User: The target is a transporter from Hyphomicrobiales: MSRYTVQITNGTTTDDEGTIGYDRPLRTFFLQAFPDPETDECALWLGAFLEEYPTLESIIEAARTQGYEVRGLTKEMMLAMLKEAGPPHPPSLGERLGIVR

The starting antibody Fv, numbered sequentially along each chain: VH: DVQLQESGPSLVKPSQTLSLTCSVTGDSDLVTSWSWIRKFPGNRLEYMGYVFFLGTTYYNPSLKSRISITRDTSKNQYYLDLNSVTTEDTATYYCANYYLQYWGQGTLVTVSA VL: DIVLTQSPATLSVTPGNSVSLSCRASQSVGSNLHWYQQKSHESPRLLIKYASNLVSGIPSRFRGRGRGTRFRLSINSVETEDFGMYFCQQGYSTNYTFGGGTKLEIK

Modelled complex:
């Protein structure tokens, strides 16, 4: 699982320690920012569920619709995460046979 | 910061393809996608769509299959093609970043026989 | 499409007075509503993002408020440089839409 530091802004405040990456086991991009110092929770936490954000565009759009803008995402970071994500995963044998997901 | 500049022909004949270029220079704090917007006579603004740095596009359904937005990331240039234009496509065309904060100066395209 | 209705279409004001511009959305857009100024022969200039967040470099006399379907842009003590068109824009859906605009002009 790769993690890259990005800036996340909600329009008034910026978190310079925002984190974006790709979670291989969950097959999702993830994005976290604005941690609560009293808990380990983040005000912005996307990509906690299986295949929730399969493309980088989808997580960027999800952040934007919640009022969060992602800054500092370089070409190198984007290409590295794409390489880690790879091509879309085919259904597993169990998924193809209707036994499991 | 970021500067955007639209370029292309100012006059296009009906039924032809309108083709514009957006050139992006300056410090980009990462703009992951670039948008095209047009302003018709009478001050109506219409969002046309975007192209993501990695190639994925979104197009306004009202433009359906007439629109194509592409990019050349090595030149930091982004392109609009609008097919089969009519006089109703006469407008000022802008490129802008994904969050619509940075805009080019705009280019007027007139569609006329 | 989410329709944004701006009112009034034209607003005449004497410099020094305050004004308020209205934008109503056909469905809830949460806080995903933005305000632009456009003067003649210029590109749109973003003033307020996410209903109430003043963009860096925009004078503090501009103030946005609202949520859901009803939004307002206020200009306290209008200056001569403020005359022009004002547009609201929703970003709730990927297909962004704009209001029809309010022209702010000298009385």
């Amino acid at each position: 699982m790769s993690r890259y530091t990005v800036q996340i802004t909600n329009g008034t405040t910026t978190d310079d320690e925002g984190t974006i990456g790709y979670d291989r086991p969950l097959r999702t991009f993830f994005l976290q920012a604005f941690p609560d110092p009293e808990t380990d929770e983040c005000a912005l936490w996307l990509g906690a569920f299986l295949e929730e954000y399969p493309t980088l565009e989808s997580i960027i759009e999800a952040a934007r619709t919640q009022g969060y803008e992602v800054r500092g995402l370089t070409k190198e970071m984007m290409l590295a995460m794409l390489k880690e994500a790879g091509p879309p995963h085919p259904p597993s044998l169990g998924e193809r046979l209707g036994i499991v997901r | 910061d970021v500067q955007l500049q639209e370029s292309g022909p100012s006059l296009v004949k009906p039924s032809q393809t309108l083709s514009l270029t957006c050139s992006v220079t300056g410090d980009s704090d990462l703009v992951t996608s670039w948008s095209w917007i047009r302003k018709f006579p009478g001050n109506r603004l219409e969002y046309m769509g975007y192209v993501f740095f990695l190639g994925t596009t979104y197009y306004n359904p009202s433009l359906k299959s007439r629109i194509s937005i592409t990019r050349d990331t090595s030149k930091n240039q982004y392109y609009l093609d609008l097919n089969s234009v009519t006089t109703e496509d006469t407008a000022t065309y802008y490129c802008a970043n994904y969050y619509l904060q940075y805009w080019g100066q705009g280019t007027l395209v007139t569609v006329s026989a | 499409d989410i329709v944004l209705t701006q009112s009034p279409a034209t607003l005449s004001v004497t410099p020094g007075n305050s004004v308020s511009l209205s934008c109503r959305a056909s469905q809830s857009v949460g806080s995903n509503l933005h305000w632009y100024q456009q003067k003649s022969h210029e590109s749109p200039r973003l003033l307020i993002k996410y209903a109430s967040n003043l963009v860096s470099g925009i004078p503090s006399r501009f103030r946005g408020r609202g949520r859901g379907t009803r939004f307002r842009l206020s200009i306290n003590s209008v200056e001569t440089e403020d005359f022009g068109m004002y547009f609201c824009q929703q970003g709730y859906s990927t297909n962004y839409t704009f209001g029809g605009g309010t022209k702010l002009e000298i009385k």

Expert: All structures and binding outcomes here are computed predictions, not measurements.

User: If VH p.Leu30Arg / VL p.Asn32His were made, would binding suffer?

Expert: Yes, predicted binding suffers badly. In CDR-H1, Leu30 rests against target Arg71 and Gly72, whereas Arg30 finds no stable contact, perhaps repelled by Arg71. In CDR-L1, His32 keeps the hydrogen bond to the target's Thr65 backbone. VH Asn76 gains a bond to target Lys75, but VL Tyr50 loses one to target Glu69. Neither mutation can be blamed alone, and the starting design remains the parent.

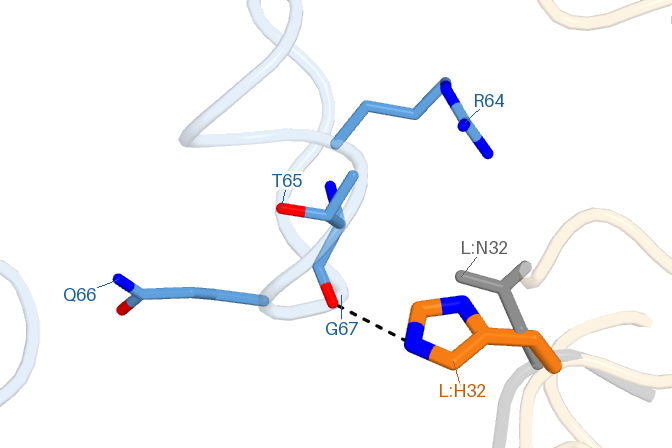
VL p.Asn32His near target Arg64, Thr65 and Gly67, with the old side chain gray, the new one orange and target residues blue. The close-ups each come from a single predicted structure, whose polar contacts are dashed; a bond that most other predictions lack is treated as absent in the text.

User: What is the expected outcome of VH p.Gln101Asp / VL p.Tyr96Leu relative to the parent?

Expert: Binding is likely improved. In CDR-H3, Gln101 only grazes target Arg71, while the negatively charged Asp101 forms a salt bridge with it. In CDR-L3, Leu96 gives up the tyrosine's hydrogen bond and most of its contact with target Arg64. Elsewhere, VH Tyr50 replaces VH Thr56 in bonding to target Glu57, VH Tyr99 settles against Arg71, and VL Asn53 loses a bond to the target backbone. The salt bridge is a plausible cause, though it is not isolated. Both mutations enter the new parent.

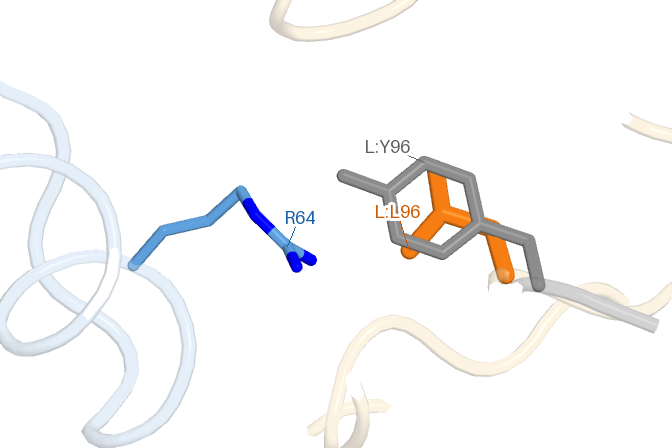
VL p.Tyr96Leu beside target Arg64.

User: Is VL p.Leu96Ile a favourable change?

Expert: It is predicted to be neutral. Both hydrophobic isomers just brush target Arg64, so moving the side chain's branch point changes little. Leu96 stays.

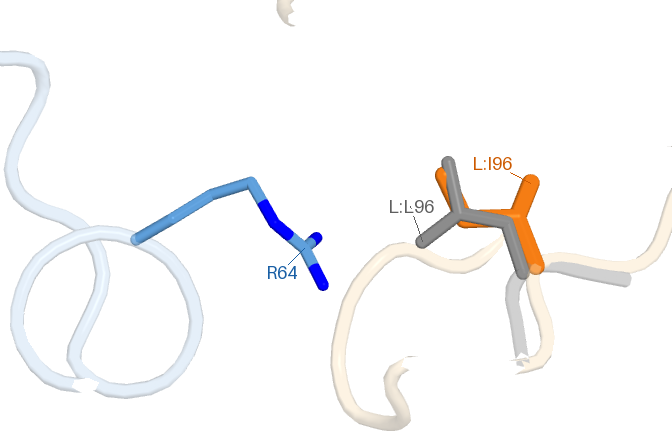
VL p.Leu96Ile with target Arg64.

User: Is VH p.Tyr99Asn / VL p.Asn32Tyr likely to be harmful?

Expert: Yes, likely very harmful. In the parent, Tyr99 of CDR-H3 lies against target Arg64, Glu69 and Arg71 and hydrogen-bonds to the Val70 backbone. VL Asn32 bonds to the backbone of target Arg64 and Thr65. The mutant cannot be placed reliably on the target, so its contacts are unknown. Losing the broad ring at 99 or adding bulk at 32 could each be responsible. The parent stands.

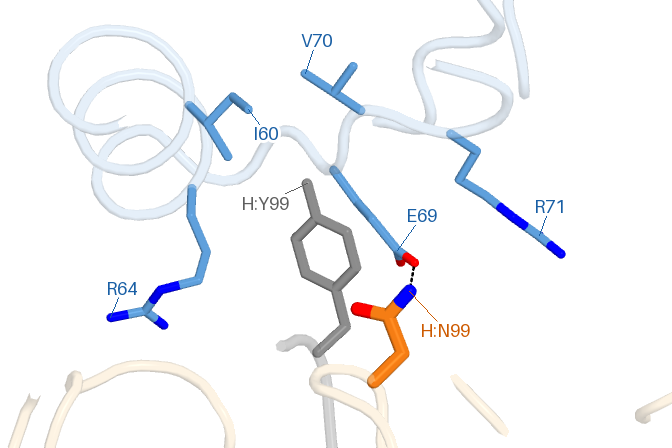
VH p.Tyr99Asn among target Arg64, Glu69, Val70 and Arg71.

User: Would binding suffer with VH p.Tyr99Glu / VL p.Leu96Tyr?

Expert: Yes, severely in the prediction, and again no trustworthy binding arrangement emerges. Glutamate might seem suited to the target's arginines, but it lacks the ring and could be repelled by target Glu69. Since VL Tyr96 is compatible with the starting interface, suspicion falls mainly on losing Tyr99, though that is an inference. Neither mutation is kept.

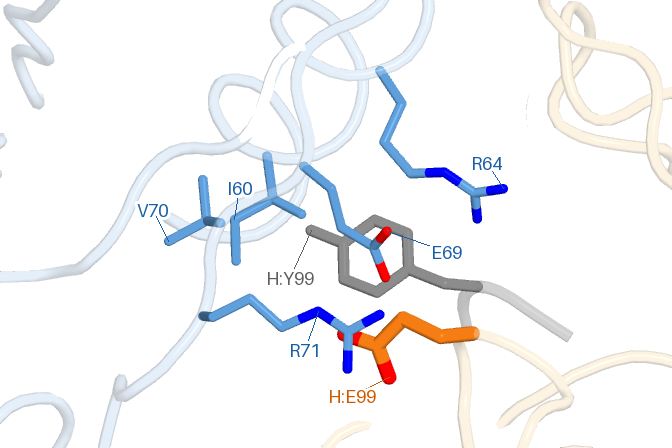
VH p.Tyr99Glu among target Arg64, Glu69, Val70 and Arg71.

User: How is VL p.Gly91Ser expected to compare with the parent?

Expert: It likely improves binding. Gly91 in CDR-L3 hydrogen-bonds to target Arg64 through its backbone, whereas Ser91 sits against that arginine without the bond. VL Asn32 also loses its bond to the Arg64 backbone, while the VH Tyr98 backbone gains one to Arg64. A small side chain may help seat the arginine against CDR-H3. This single mutation earns the credit and joins the parent.

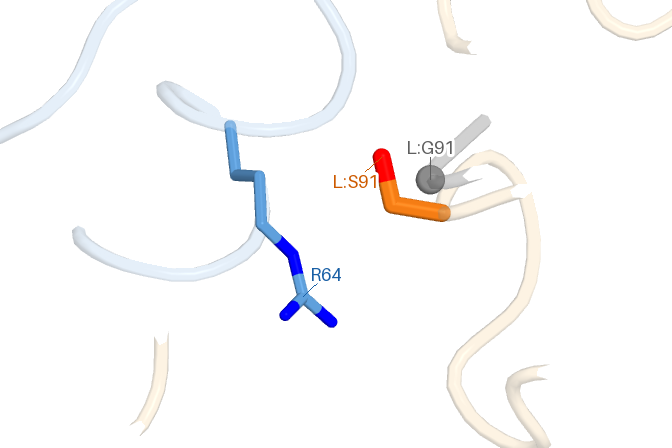
VL p.Gly91Ser beside target Arg64.

User: Does VH p.Leu30Trp favour binding?

Expert: The prediction is neutral. Tryptophan touches target Gly72 just as leucine does, so the large ring finds no further partner. VH Asp29 gains a backbone-to-backbone hydrogen bond with target Lys75, and the VL Tyr92 backbone bonds to target Thr65, without net benefit. Leu30 stays.

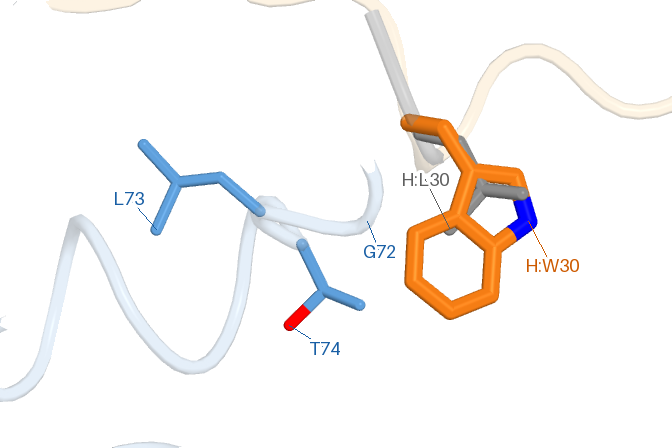
VH p.Leu30Trp by target Gly72, Leu73 and Thr74.

User: Is VH p.Leu30Thr likely to do harm?

Expert: No, it is likely neutral. The smaller, polar threonine keeps the contact with target Gly72, and the backbone bond from VH Asp29 to target Lys75 appears again. Tolerance of both tryptophan and threonine suggests that this loop contact demands no particular shape. The parent is unchanged.

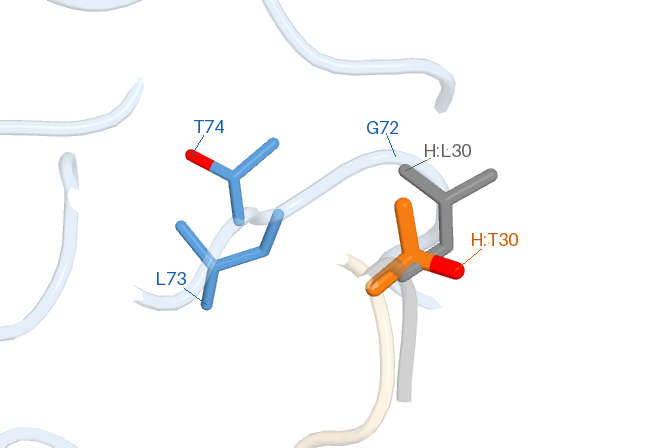
VH p.Leu30Thr by target Gly72, Leu73 and Thr74.

User: If VH p.Ser28Thr / p.Leu30Thr were made, would binding suffer?

Expert: No, it is predicted to hold steady. Ser28 in CDR-H1 has no lasting target contact, while Thr28 skims target Lys75. Thr30 now extends from target Gly72 to Leu73 and Thr74, and VH Asp29 meets Thr74 and bonds to the Lys75 backbone. The contacts do not explain why this wider footprint brings no gain. Neither mutation is kept.

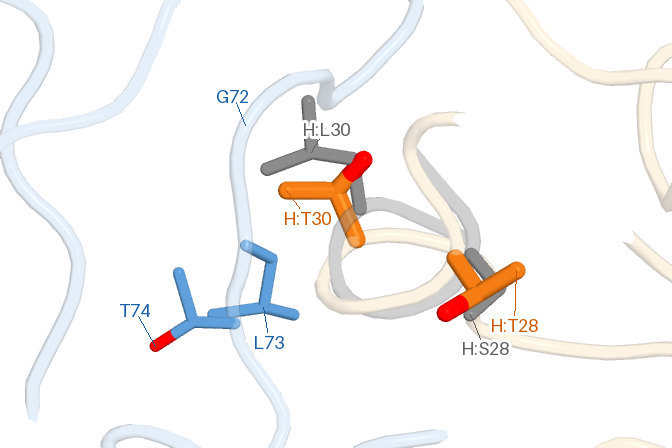
VH p.Ser28Thr / p.Leu30Thr near target Gly72, Leu73 and Thr74.

User: What is expected of VH p.Leu30Thr / p.Thr32Val against the parent?

Expert: Binding is likely comparable. Thr32 in CDR-H1 touches target Met78. Valine swaps its hydroxyl for a methyl and also reaches target Ile60 and Leu73, a sensible match for these hydrophobic side chains. Thr30 contacts target Gly72 and Leu73, and the VH Asp29 backbone bond recurs. Despite the apparent fit, no advantage emerges, so the parent stands.

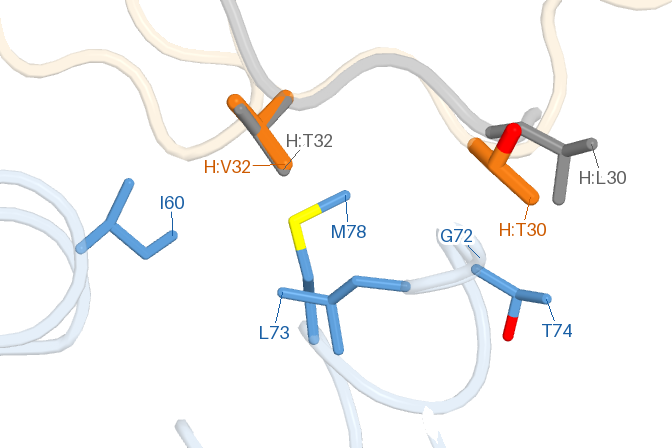
VH p.Leu30Thr / p.Thr32Val with target Ile60, Gly72, Leu73 and Met78.

User: Is VH p.Ser28Thr favourable on its own?

Expert: It is computed to be neither favourable nor harmful. Thr28 hydrogen-bonds to target Lys75, which serine does not consistently reach. A bond to a flexible lysine may be worth little when water can serve equally well. Ser28 stays.

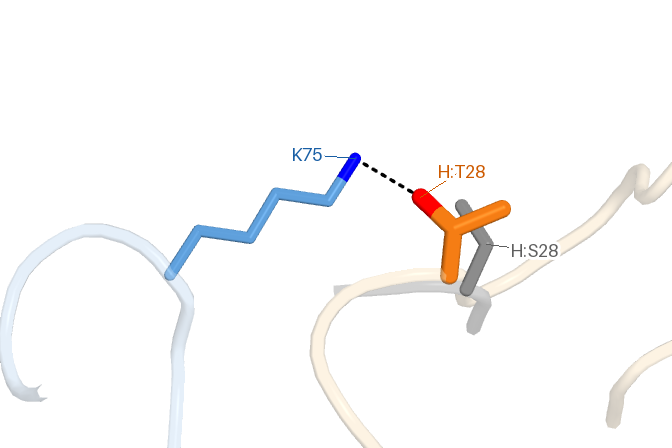
VH p.Ser28Thr beside target Lys75.

User: Is VL p.Ser31Arg likely to be harmful?

Expert: No, likely neutral. Neither serine nor arginine at this CDR-L1 position holds a contact with the target, so the added charge has no partner there. The mutation is not carried forward.

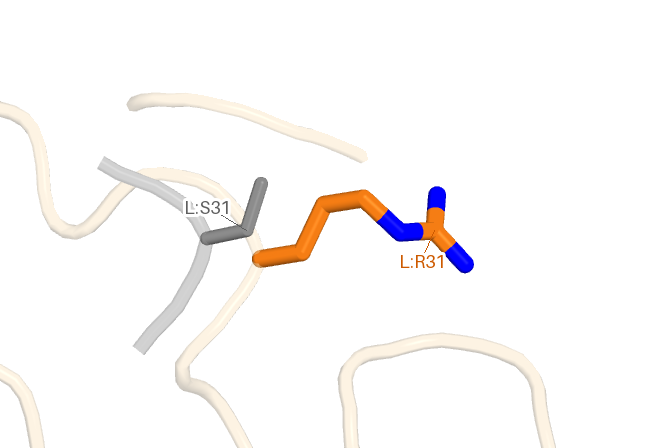
VL p.Ser31Arg, with no target residue near enough to draw.

User: Would VH p.Asp101Glu make binding suffer?

Expert: Yes, predicted binding weakens. Glutamate keeps the salt bridge with target Arg71, but its longer side chain brings negative charge close to target Glu69. VH Tyr98 also loses its hydrogen bonds to target Arg64. The shorter aspartate seems to reach the arginine without that repulsion or disturbance to CDR-H3, and it stays.

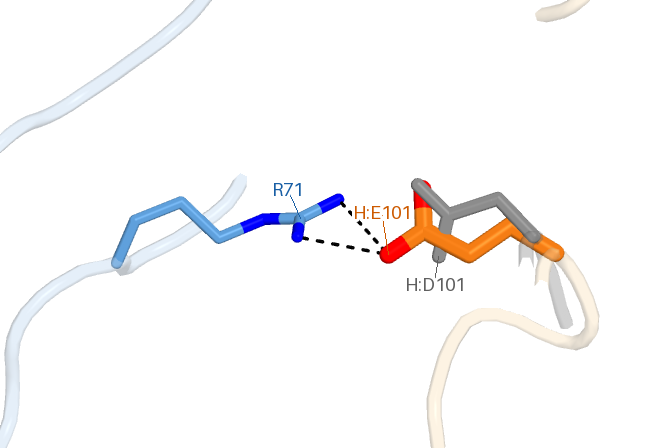
VH p.Asp101Glu beside target Arg71.

User: What outcome is expected for VH p.Tyr99Gln / p.Tyr102Asp relative to the parent?

Expert: Binding is likely much impaired. Gln99 still touches target Glu69 and Arg71 but loses the Arg64 contact and the bond to the Val70 backbone. Tyr102 in CDR-H3 lightly touches Arg71, while Asp102 makes no lasting contact despite its complementary charge. The VH Tyr98 backbone bond and VL Ser91 contact with Arg64 vanish, as does the VL Tyr50 bond to Glu69. Losing Tyr99 may loosen this whole region, although Asp102 could contribute. The parent is retained.

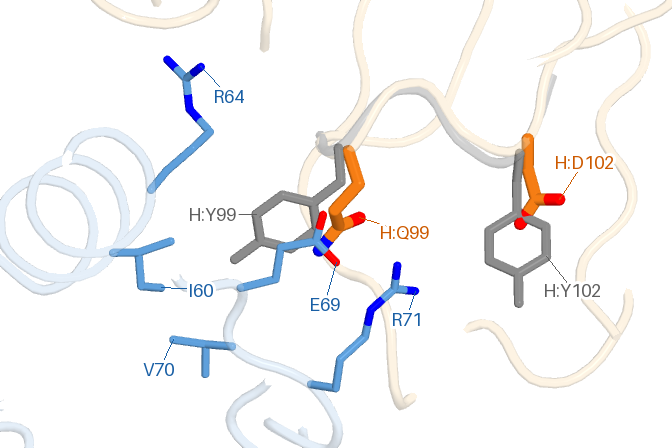
VH p.Tyr99Gln / p.Tyr102Asp with target Arg64, Glu69, Val70 and Arg71.

User: Is VH p.Thr56Gly a favourable change?

Expert: It is neutral in the prediction. Thr56 in CDR-H2 leans on target Glu57, and glycine leaves only a faint contact. The threonine's hydrogen bond is already absent in the parent, so there is probably little to lose. Thr56 stays.

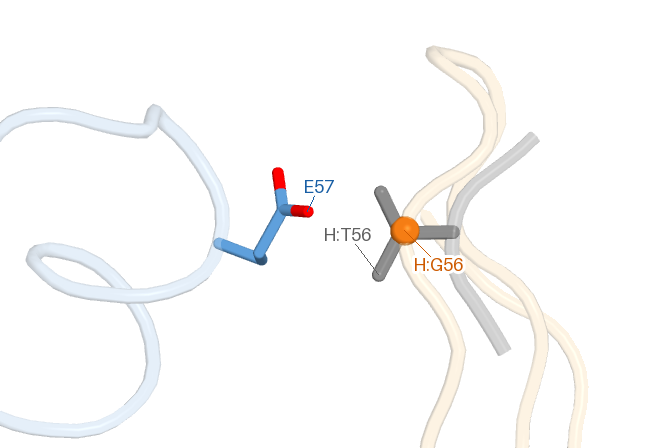
VH p.Thr56Gly beside target Glu57.

User: Which design is best overall, and what does this target want from a binder?

Expert: The best carries VH p.Gln101Asp and VL p.Gly91Ser / p.Tyr96Leu. It is predicted to bind far better than the start, with a confidently modelled interface.

Its sequence is: VH: DVQLQESGPSLVKPSQTLSLTCSVTGDSDLVTSWSWIRKFPGNRLEYMGYVFFLGTTYYNPSLKSRISITRDTSKNQYYLDLNSVTTEDTATYYCANYYLDYWGQGTLVTVSA VL: DIVLTQSPATLSVTPGNSVSLSCRASQSVGSNLHWYQQKSHESPRLLIKYASNLVSGIPSRFRGRGRGTRFRLSINSVETEDFGMYFCQQSYSTNLTFGGGTKLEIK

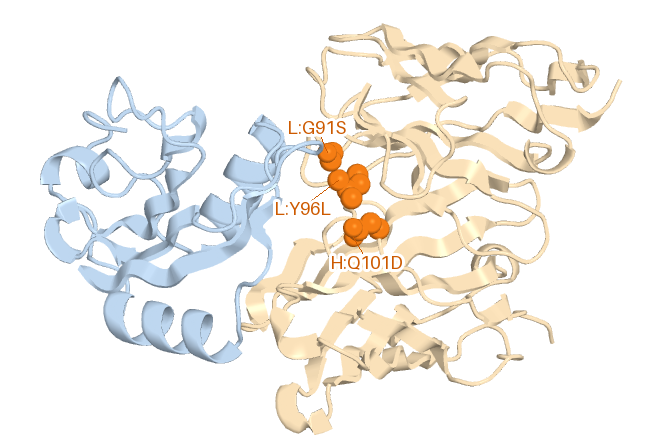
The whole final complex, with the target pale blue, the binder pale orange and side chains that differ from the start as orange spheres.

The predictions favour an interface centred on target Arg64 and the strand from Glu69 to Arg71. They favour tyrosine at VH 99 to span that region, a short acid at VH 101 for Arg71, and serine over glycine at VL 91, with VH Tyr98 holding Arg64. Leucine or isoleucine serves at VL 96.

Around this core, VL Asn32 bonds to the target's Thr65 backbone, and VL Lys49 and Tyr50 engage target Glu69. VH Phe52, Phe53 and Leu54 cover a hydrophobic patch formed by target Leu56, Ile60, Met78, Leu79 and Leu82, although no design tests their replacement. VH 28, 30, 32 and 56 and VL 31 accept some changes without predicted gain.

The predictions argue against lengthening the acid at VH 101 and against replacing VH Tyr99, whose every substitution accompanies a large loss, though always with a second mutation. Arginine at VH 30 is suspect with the same caveat. Extra contacts along CDR-H1 bring no expected benefit here.